# Redesigning a minibinder against a Caulobacteraceae nuclease-like protein

The target is a Phage-Barnase-EndoU-ColicinE5/D-RelE like nuclease 3 domain-containing protein from Caulobacteraceae, possibly represented here by a single domain.

Target sequence: MAKYRPLACGPVAVAKVNEAWGLNLPPGNAYFSASAQEHAEDRHPVEFATCVANIDRILQFPEWVERSPNQRDGFALIRRVNLGKDILLVALKIKPDEQGRYIISSTYKVTPHDIETRVSKGYAKPV

Starting minibinder, 91 residues: METLEEITYKLRDLYIDLDHAITEEVLNGMKETAEKLFARIGGMGSDAFAVLFNAIERFLKGGLSEEEKEELLEDMRDALDEILDVIEENI

Structure prediction before any mutation:
Amino acid sequence: MAKYRPLACGPVAVAKVNEAWGLNLPPGNAYFSASAQEHAEDRHPVEFATCVANIDRILQFPEWVERSPNQRDGFALIRRVNLGKDILLVALKIKPDEQGRYIISSTYKVTPHDIETRVSKGYAKPV
Amino acid sequence: METLEEITYKLRDLYIDLDHAITEEVLNGMKETAEKLFARIGGMGSDAFAVLFNAIERFLKGGLSEEEKEELLEDMRDALDEILDVIEENI
């Protein structure tokens, strides 16, 4: 039996992404495959459980949205959780799969400095 | 003059830039910054530094297919994550 169970996550806040970046992404739910979960935990073992526990909140109620063309044409949703103690990022591919789902590629914690850098460089926008 | 913390912050900022643009400026800045880090912590993470330096040189040389660029970027991200983990665990 696999160590990770694929996760059918809730709806993605694409309206906020569309408004921020001038896109026309269709509505859809997110999907976090077992292999993507394994990769995320291998790279970011300390915060993985916290990211998964908050993943639907991040997807639905982001505070920042990021556009990342170099990461295979993706975007990211970013939100403070745990009373502002943690800032979490969920990275998704911009093109839905054949089932209309947005594929989560990674999730991890970022710092306030990382947010300042992303915003000041125009990579991310508050929403 | 620069502290290990300052050099590490520069590498993190360049990692963010890398995710948005692969330019000669970003690649050269990353090479310079990683060389400084390697000199400060060279016995730790040496395999990851080798992967990073090789990937930077291959990008700077050019002539990569889109598939090769994607594979090399994943190698770079994995190496950068390992370097930063080594620093976090040993500071």

The site on the target includes a stretch around H39, R43 and H44, a strand and loop from E66 to R72, and a helix from H113 to K121, flanked by Y108 and Y123.

All structures here are computed, and every verdict on binding is a prediction from a modeled interface rather than a measurement. Each design makes one or more replacements in the best design so far.

## Design 1: H20E

H20E is computed to be unfavorable. It puts a negative charge on binder helix 1, but neither version can be placed reliably on the target, so contacts cannot explain the result.

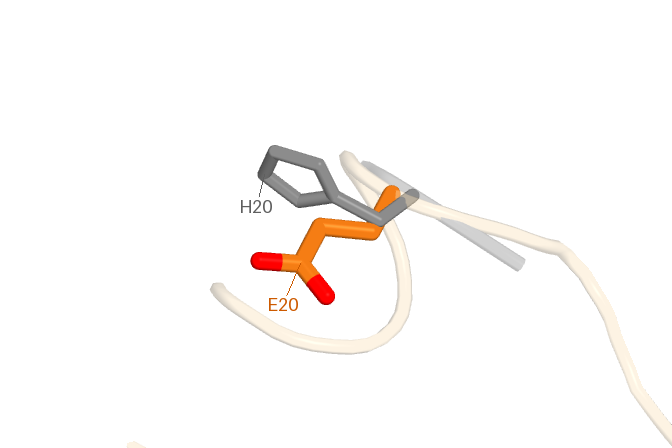
H20E, with the old side chain gray and the new one orange; target residues, blue in close-ups, are too distant to be drawn here. The close-ups each come from a single predicted structure, whose polar contacts are dashed; the text follows the consensus of the predictions, so the two can differ.

## Design 2: D13I + L18P + E70I

With D13I + L18P + E70I, predicted affinity decreases. Two acids become hydrophobic, and proline may distort helix 1, but there is still no dependable binding model against which to check either idea.

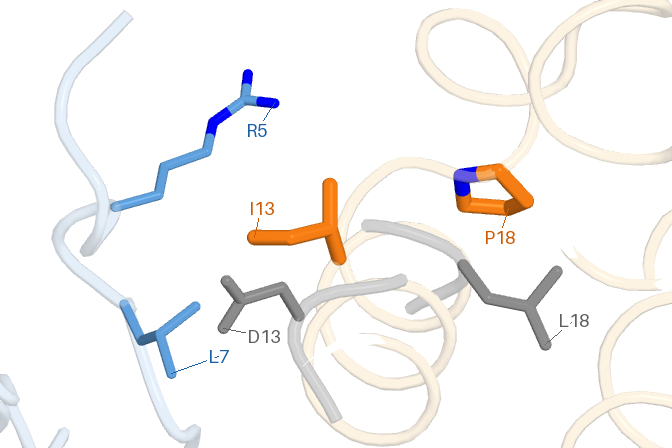
D13I and L18P, with target R5 and L7.

## Design 3: D17A + H20L + E74D

D17A + H20L + E74D also lowers predicted affinity. Helix 1 loses two polar side chains and an acid on helix 4 shortens. The binder's placement remains uncertain, and the starting sequence is kept.

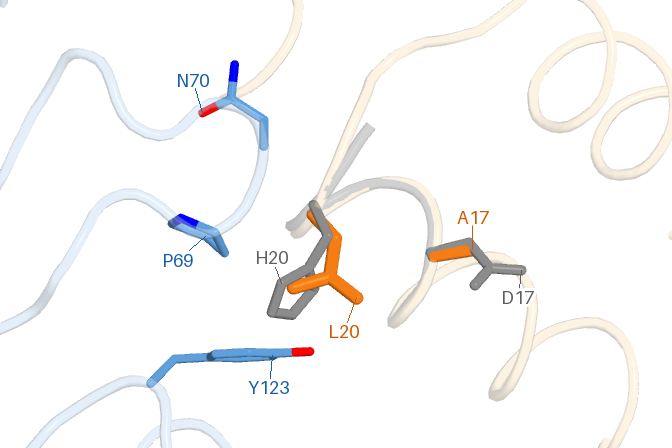
H20L and D17A, with target P69, N70 and Y123.

## Design 4: E89Q

E89Q increases predicted affinity greatly and becomes the best design so far. The binder now takes a well-defined position, with helices 1 and 4 facing the target.

Yet Q89, near the end of helix 4, makes no lasting contact with the target. Removing a negative charge from this acidic binder may help indirectly, but the residue's contacts do not explain the gain.

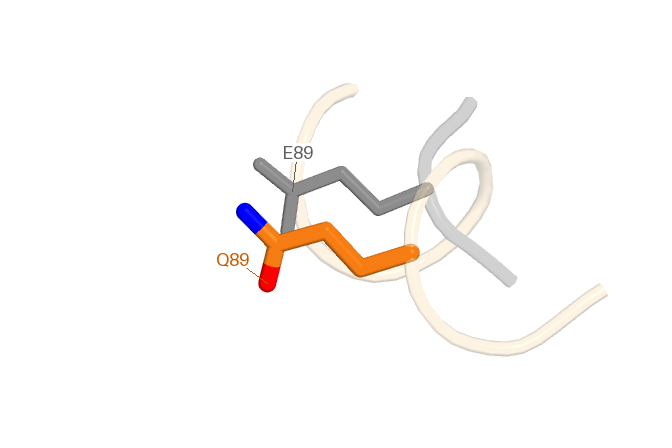
E89Q, with no target residue near enough to draw.

## Design 5: H20Y + E74Y

H20Y + E74Y is computed to be strongly unfavorable, and the defined binding arrangement disappears. Beforehand, binder H20 rests against target P69 and Y123, while binder E74 hydrogen-bonds to target H39 and forms a salt bridge with R43. Tyrosine adds bulk at both positions and cannot supply the acid's charge, so either replacement could be responsible.

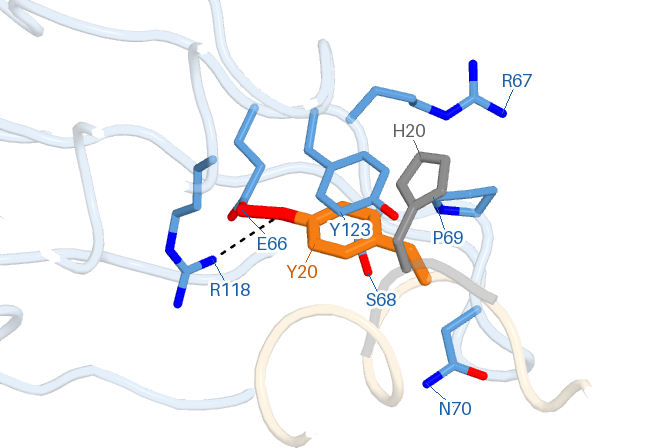
H20Y, with target residues including E66, P69 and Y123.

## Design 6: R12E + I22L + E71F

Predicted affinity falls sharply with R12E + I22L + E71F, and the binder no longer docks convincingly. In the best design so far, binder R12 pairs with target D114, binder E71 pairs with target R43, and the binder's loop residue I22 makes a backbone hydrogen bond to target Q71. Reversing one charge and erasing another plausibly costs both salt bridges.

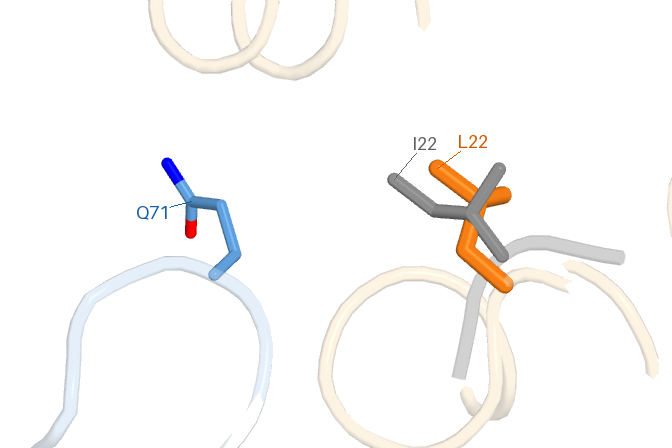
I22L, with target Q71.

## Design 7: D85R

D85R is computed to be unfavorable and is set aside. On helix 4, D85 has no consistent partner, whereas the longer arginine reaches target P45.

Elsewhere, binder H20 trades contact with target P69 for a hydrogen bond to the backbone of R67. Binder D81 comes against target R43, but binder E71 loses its salt bridge there and E74 its packing against target H39. This rearrangement may cost more than it gains.

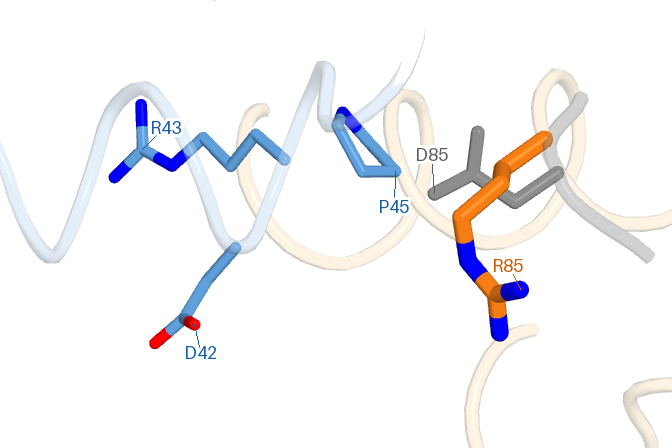
D85R, with target D42, R43 and P45.

## Design 8: D13A + D75R

D13A + D75R brings a large decrease in predicted affinity and leaves no trustworthy model of the complex. Alanine cannot make the hydrogen bonds from binder D13 to target H113 and T117. Binder D75 forms a salt bridge with target R43, which an arginine would probably repel.

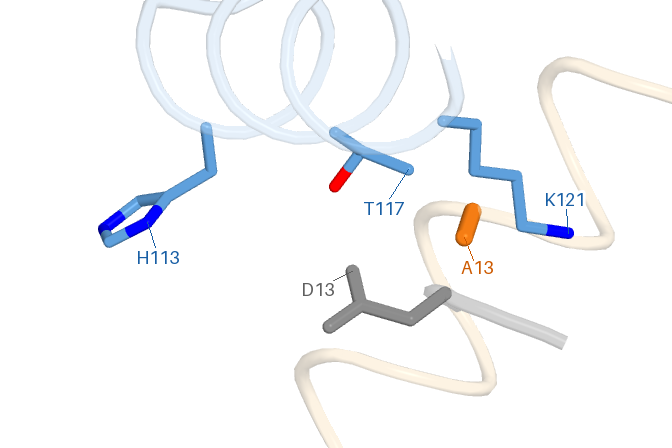
D13A, with target H113, T117 and K121.

## Design 9: L18Q + D75W

L18Q + D75W is computed to be highly unfavorable, with the binder's position again unresolved. Binder L18 only grazes target Q71, though glutamine there might disturb the binder's own packing. Tryptophan removes an acidic partner of target R43, a loss shared with design 8 that suggests D75 matters without isolating it.

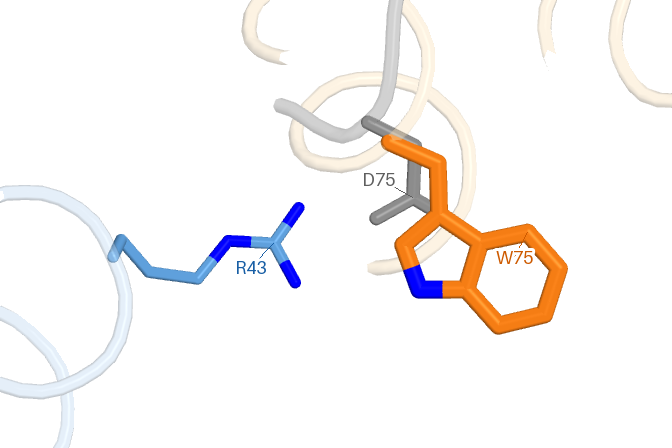
D75W, with target R43.

## Design 10: Y9N + D19Q + D78A

Predicted affinity increases with Y9N + D19Q + D78A, and all three join E89Q in the best design so far. Binder N9 lies against target H113, as the tyrosine did. Binder position 19 exchanges salt bridges with target R72 and R118 for hydrogen bonds to Y108 and R118, plus a backbone hydrogen bond to N70. Binder A78 only brushes target R43, the aspartate's former salt-bridge partner.

Binder R77 also gains packing against target H44, while binder E74 loses its hold on target H39 and R43, and binder D81 approaches the like-charged target E47. Some salt bridges thus appear dispensable, although no single replacement can be credited.

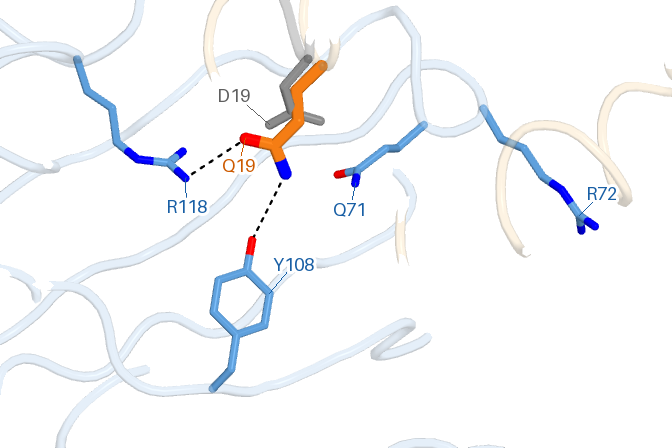
D19Q, with target Q71, R72, Y108 and R118.

## Design 11: H20Y

H20Y alone leaves predicted affinity essentially unchanged and is not carried forward. Tyrosine gives up the hydrogen bond to target E66, keeps contacts with S68, N70 and Y123, and adds one with P69, apparently an even trade. This points toward E74Y as the problem in design 5, though the surrounding sequence has since changed.

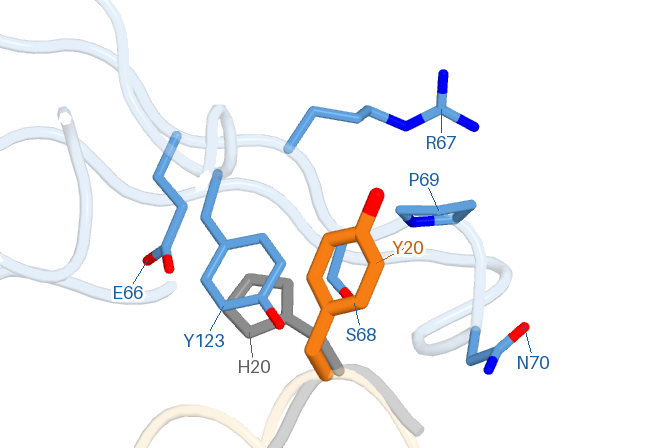
H20Y, with target E66 through N70 and Y123.

## Design 12: R12P

R12P sharply decreases predicted affinity, and no reliable docked arrangement remains. Proline cannot form binder R12's salt bridge with target D114, and it lacks the backbone NH that a helix relies on. Lost charge and a distorted helix 1 may both contribute.

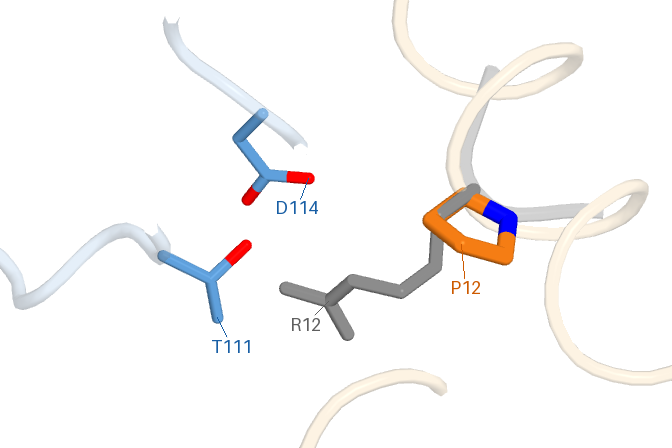
R12P, with target T111 and D114.

## Design 13: D13H + Q19Y + H20D

D13H + Q19Y + H20D is computed to be very unfavorable, and the binding geometry becomes uncertain. All three original residues hydrogen-bond to the target: D13 to H113 and T117, Q19 to Y108 and R118, and H20 to E66. Larger rings may not fit this network, and aspartate could repel target E66.

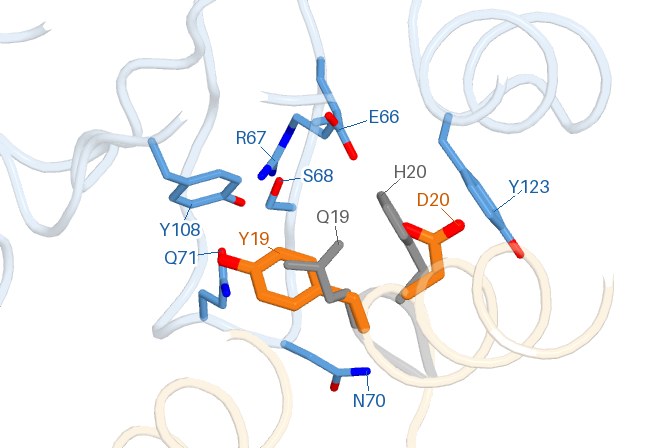
Q19Y and H20D, with target residues including E66, N70, Y108 and Y123.

## Design 14: R77Q + D85R

R77Q + D85R is computed to be favorable, and both enter the best design so far. On helix 4, Q77 still nestles against target H44 and Y108, though without the arginine's hydrogen bond to H44. Binder R85 makes only glancing contact with target V46.

Since D85R alone is unfavorable in design 7, a smaller, neutral residue at 77 may be the useful change. That earlier sequence differs, however, so the credit stays with the pair.

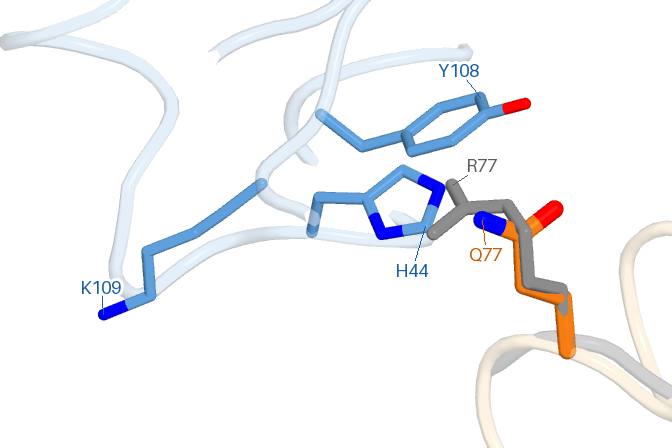
R77Q, with target H44, Y108 and K109.

## Design 15: L18M + L73V

With L18M + L73V, predicted affinity drops steeply. Neither leucine steadily contacts the target, and afterward binder M18 merely skims target N70 while V73 stays clear.

The losses lie elsewhere: binder R12 loses its salt bridge to target D114, and binder E71 and D75 lose theirs to target R43, although binder E74 gains one. Altered packing within the binder may shift its helices.

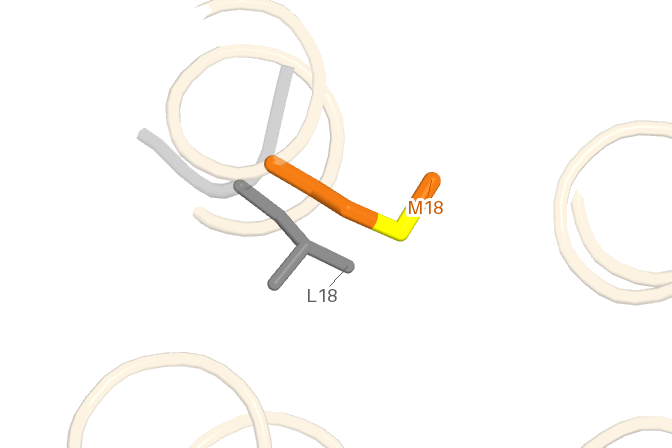
L18M, with no target residue within drawing range.

## Design 16: I22V + L73V

I22V + L73V decreases predicted affinity. Neither position engages the target consistently before or after, yet the same salt bridges break and form as in design 15, and binder H20 gains contacts with target S68 and N70. The shared L73V is a reasonable suspect, since valine is smaller and less suited to helices, but it is not tested alone.

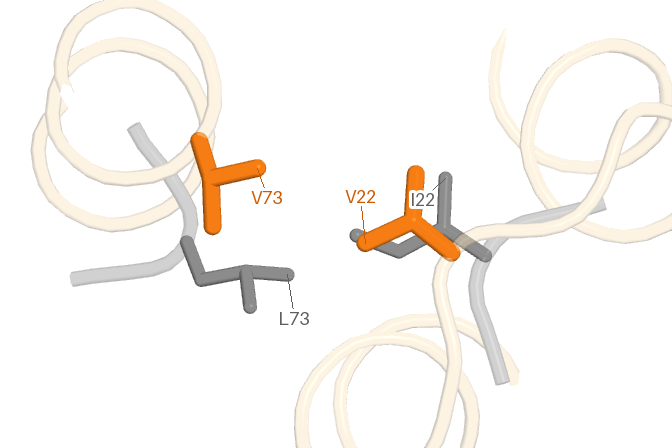
I22V and L73V, with no target residue close enough to show.

## Design 17: D13S + E70Q

D13S + E70Q is computed to be strongly unfavorable. Binder S13 loses the hydrogen bonds to target H113 and T117, leaving faint contact with T117 and K121. Binder Q70 loses the salt bridge to target R72.

New polar contacts from binder H20, E74 and D81 apparently fail to compensate. Polarity alone seems insufficient at one or both replaced positions.

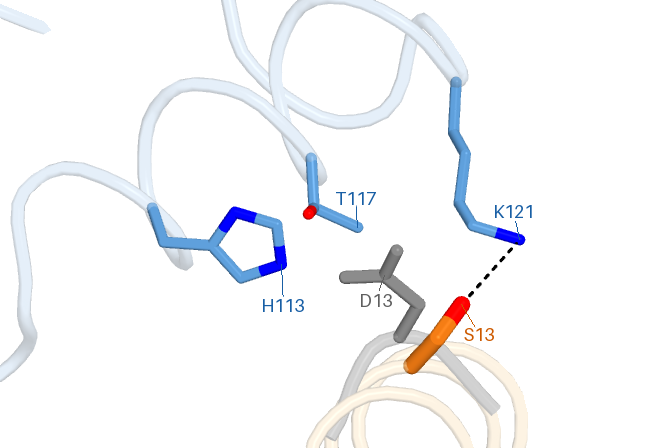
D13S, with target H113, T117 and K121.

## The resulting sequence

Design 14 is the best overall, with predicted affinity far above the start. It carries Y9N + D19Q + R77Q + D78A + D85R + E89Q.

Final sequence: METLEEITNKLRDLYIDLQHAITEEVLNGMKETAEKLFARIGGMGSDAFAVLFNAIERFLKGGLSEEEKEELLEDMQAALDEILRVIEQNI

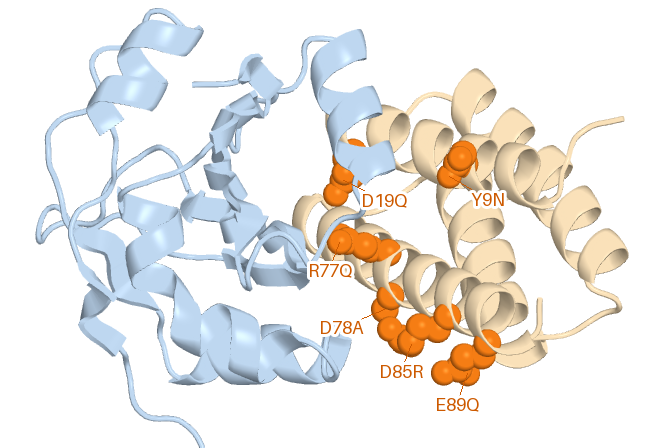
The final complex, with the target pale blue, the binder pale orange and side chains that differ from the start as orange spheres.

## What this target wants from a binder

On binder helix 1, the predictions favor a positive R12 opposite target D114 and an acidic D13 hydrogen-bonding to target H113 and T117. Hydrophobic I16, never varied, sits against target D114, T117, R118 and Y123, and binder D17 pairs with target K121. Neutral amides are accommodated at binder positions 9 and 19, and either histidine or tyrosine at 20.

On helix 4, they favor acids facing the target's arginines: E70 at R72, and E71 and D75 at R43, with binder E74 reaching target H39. Most of this evidence comes from combined replacements, as does the support for neutral Q77 and small A78. Away from the interface, glutamine is favored over glutamate at binder position 89.

The predictions argue against proline in helix 1 and against removing or reversing the charges at binder positions 12, 13, 70, 71 and 75. They also favor leaving L18, I22 and L73 alone, since these may hold the contacting helices in place.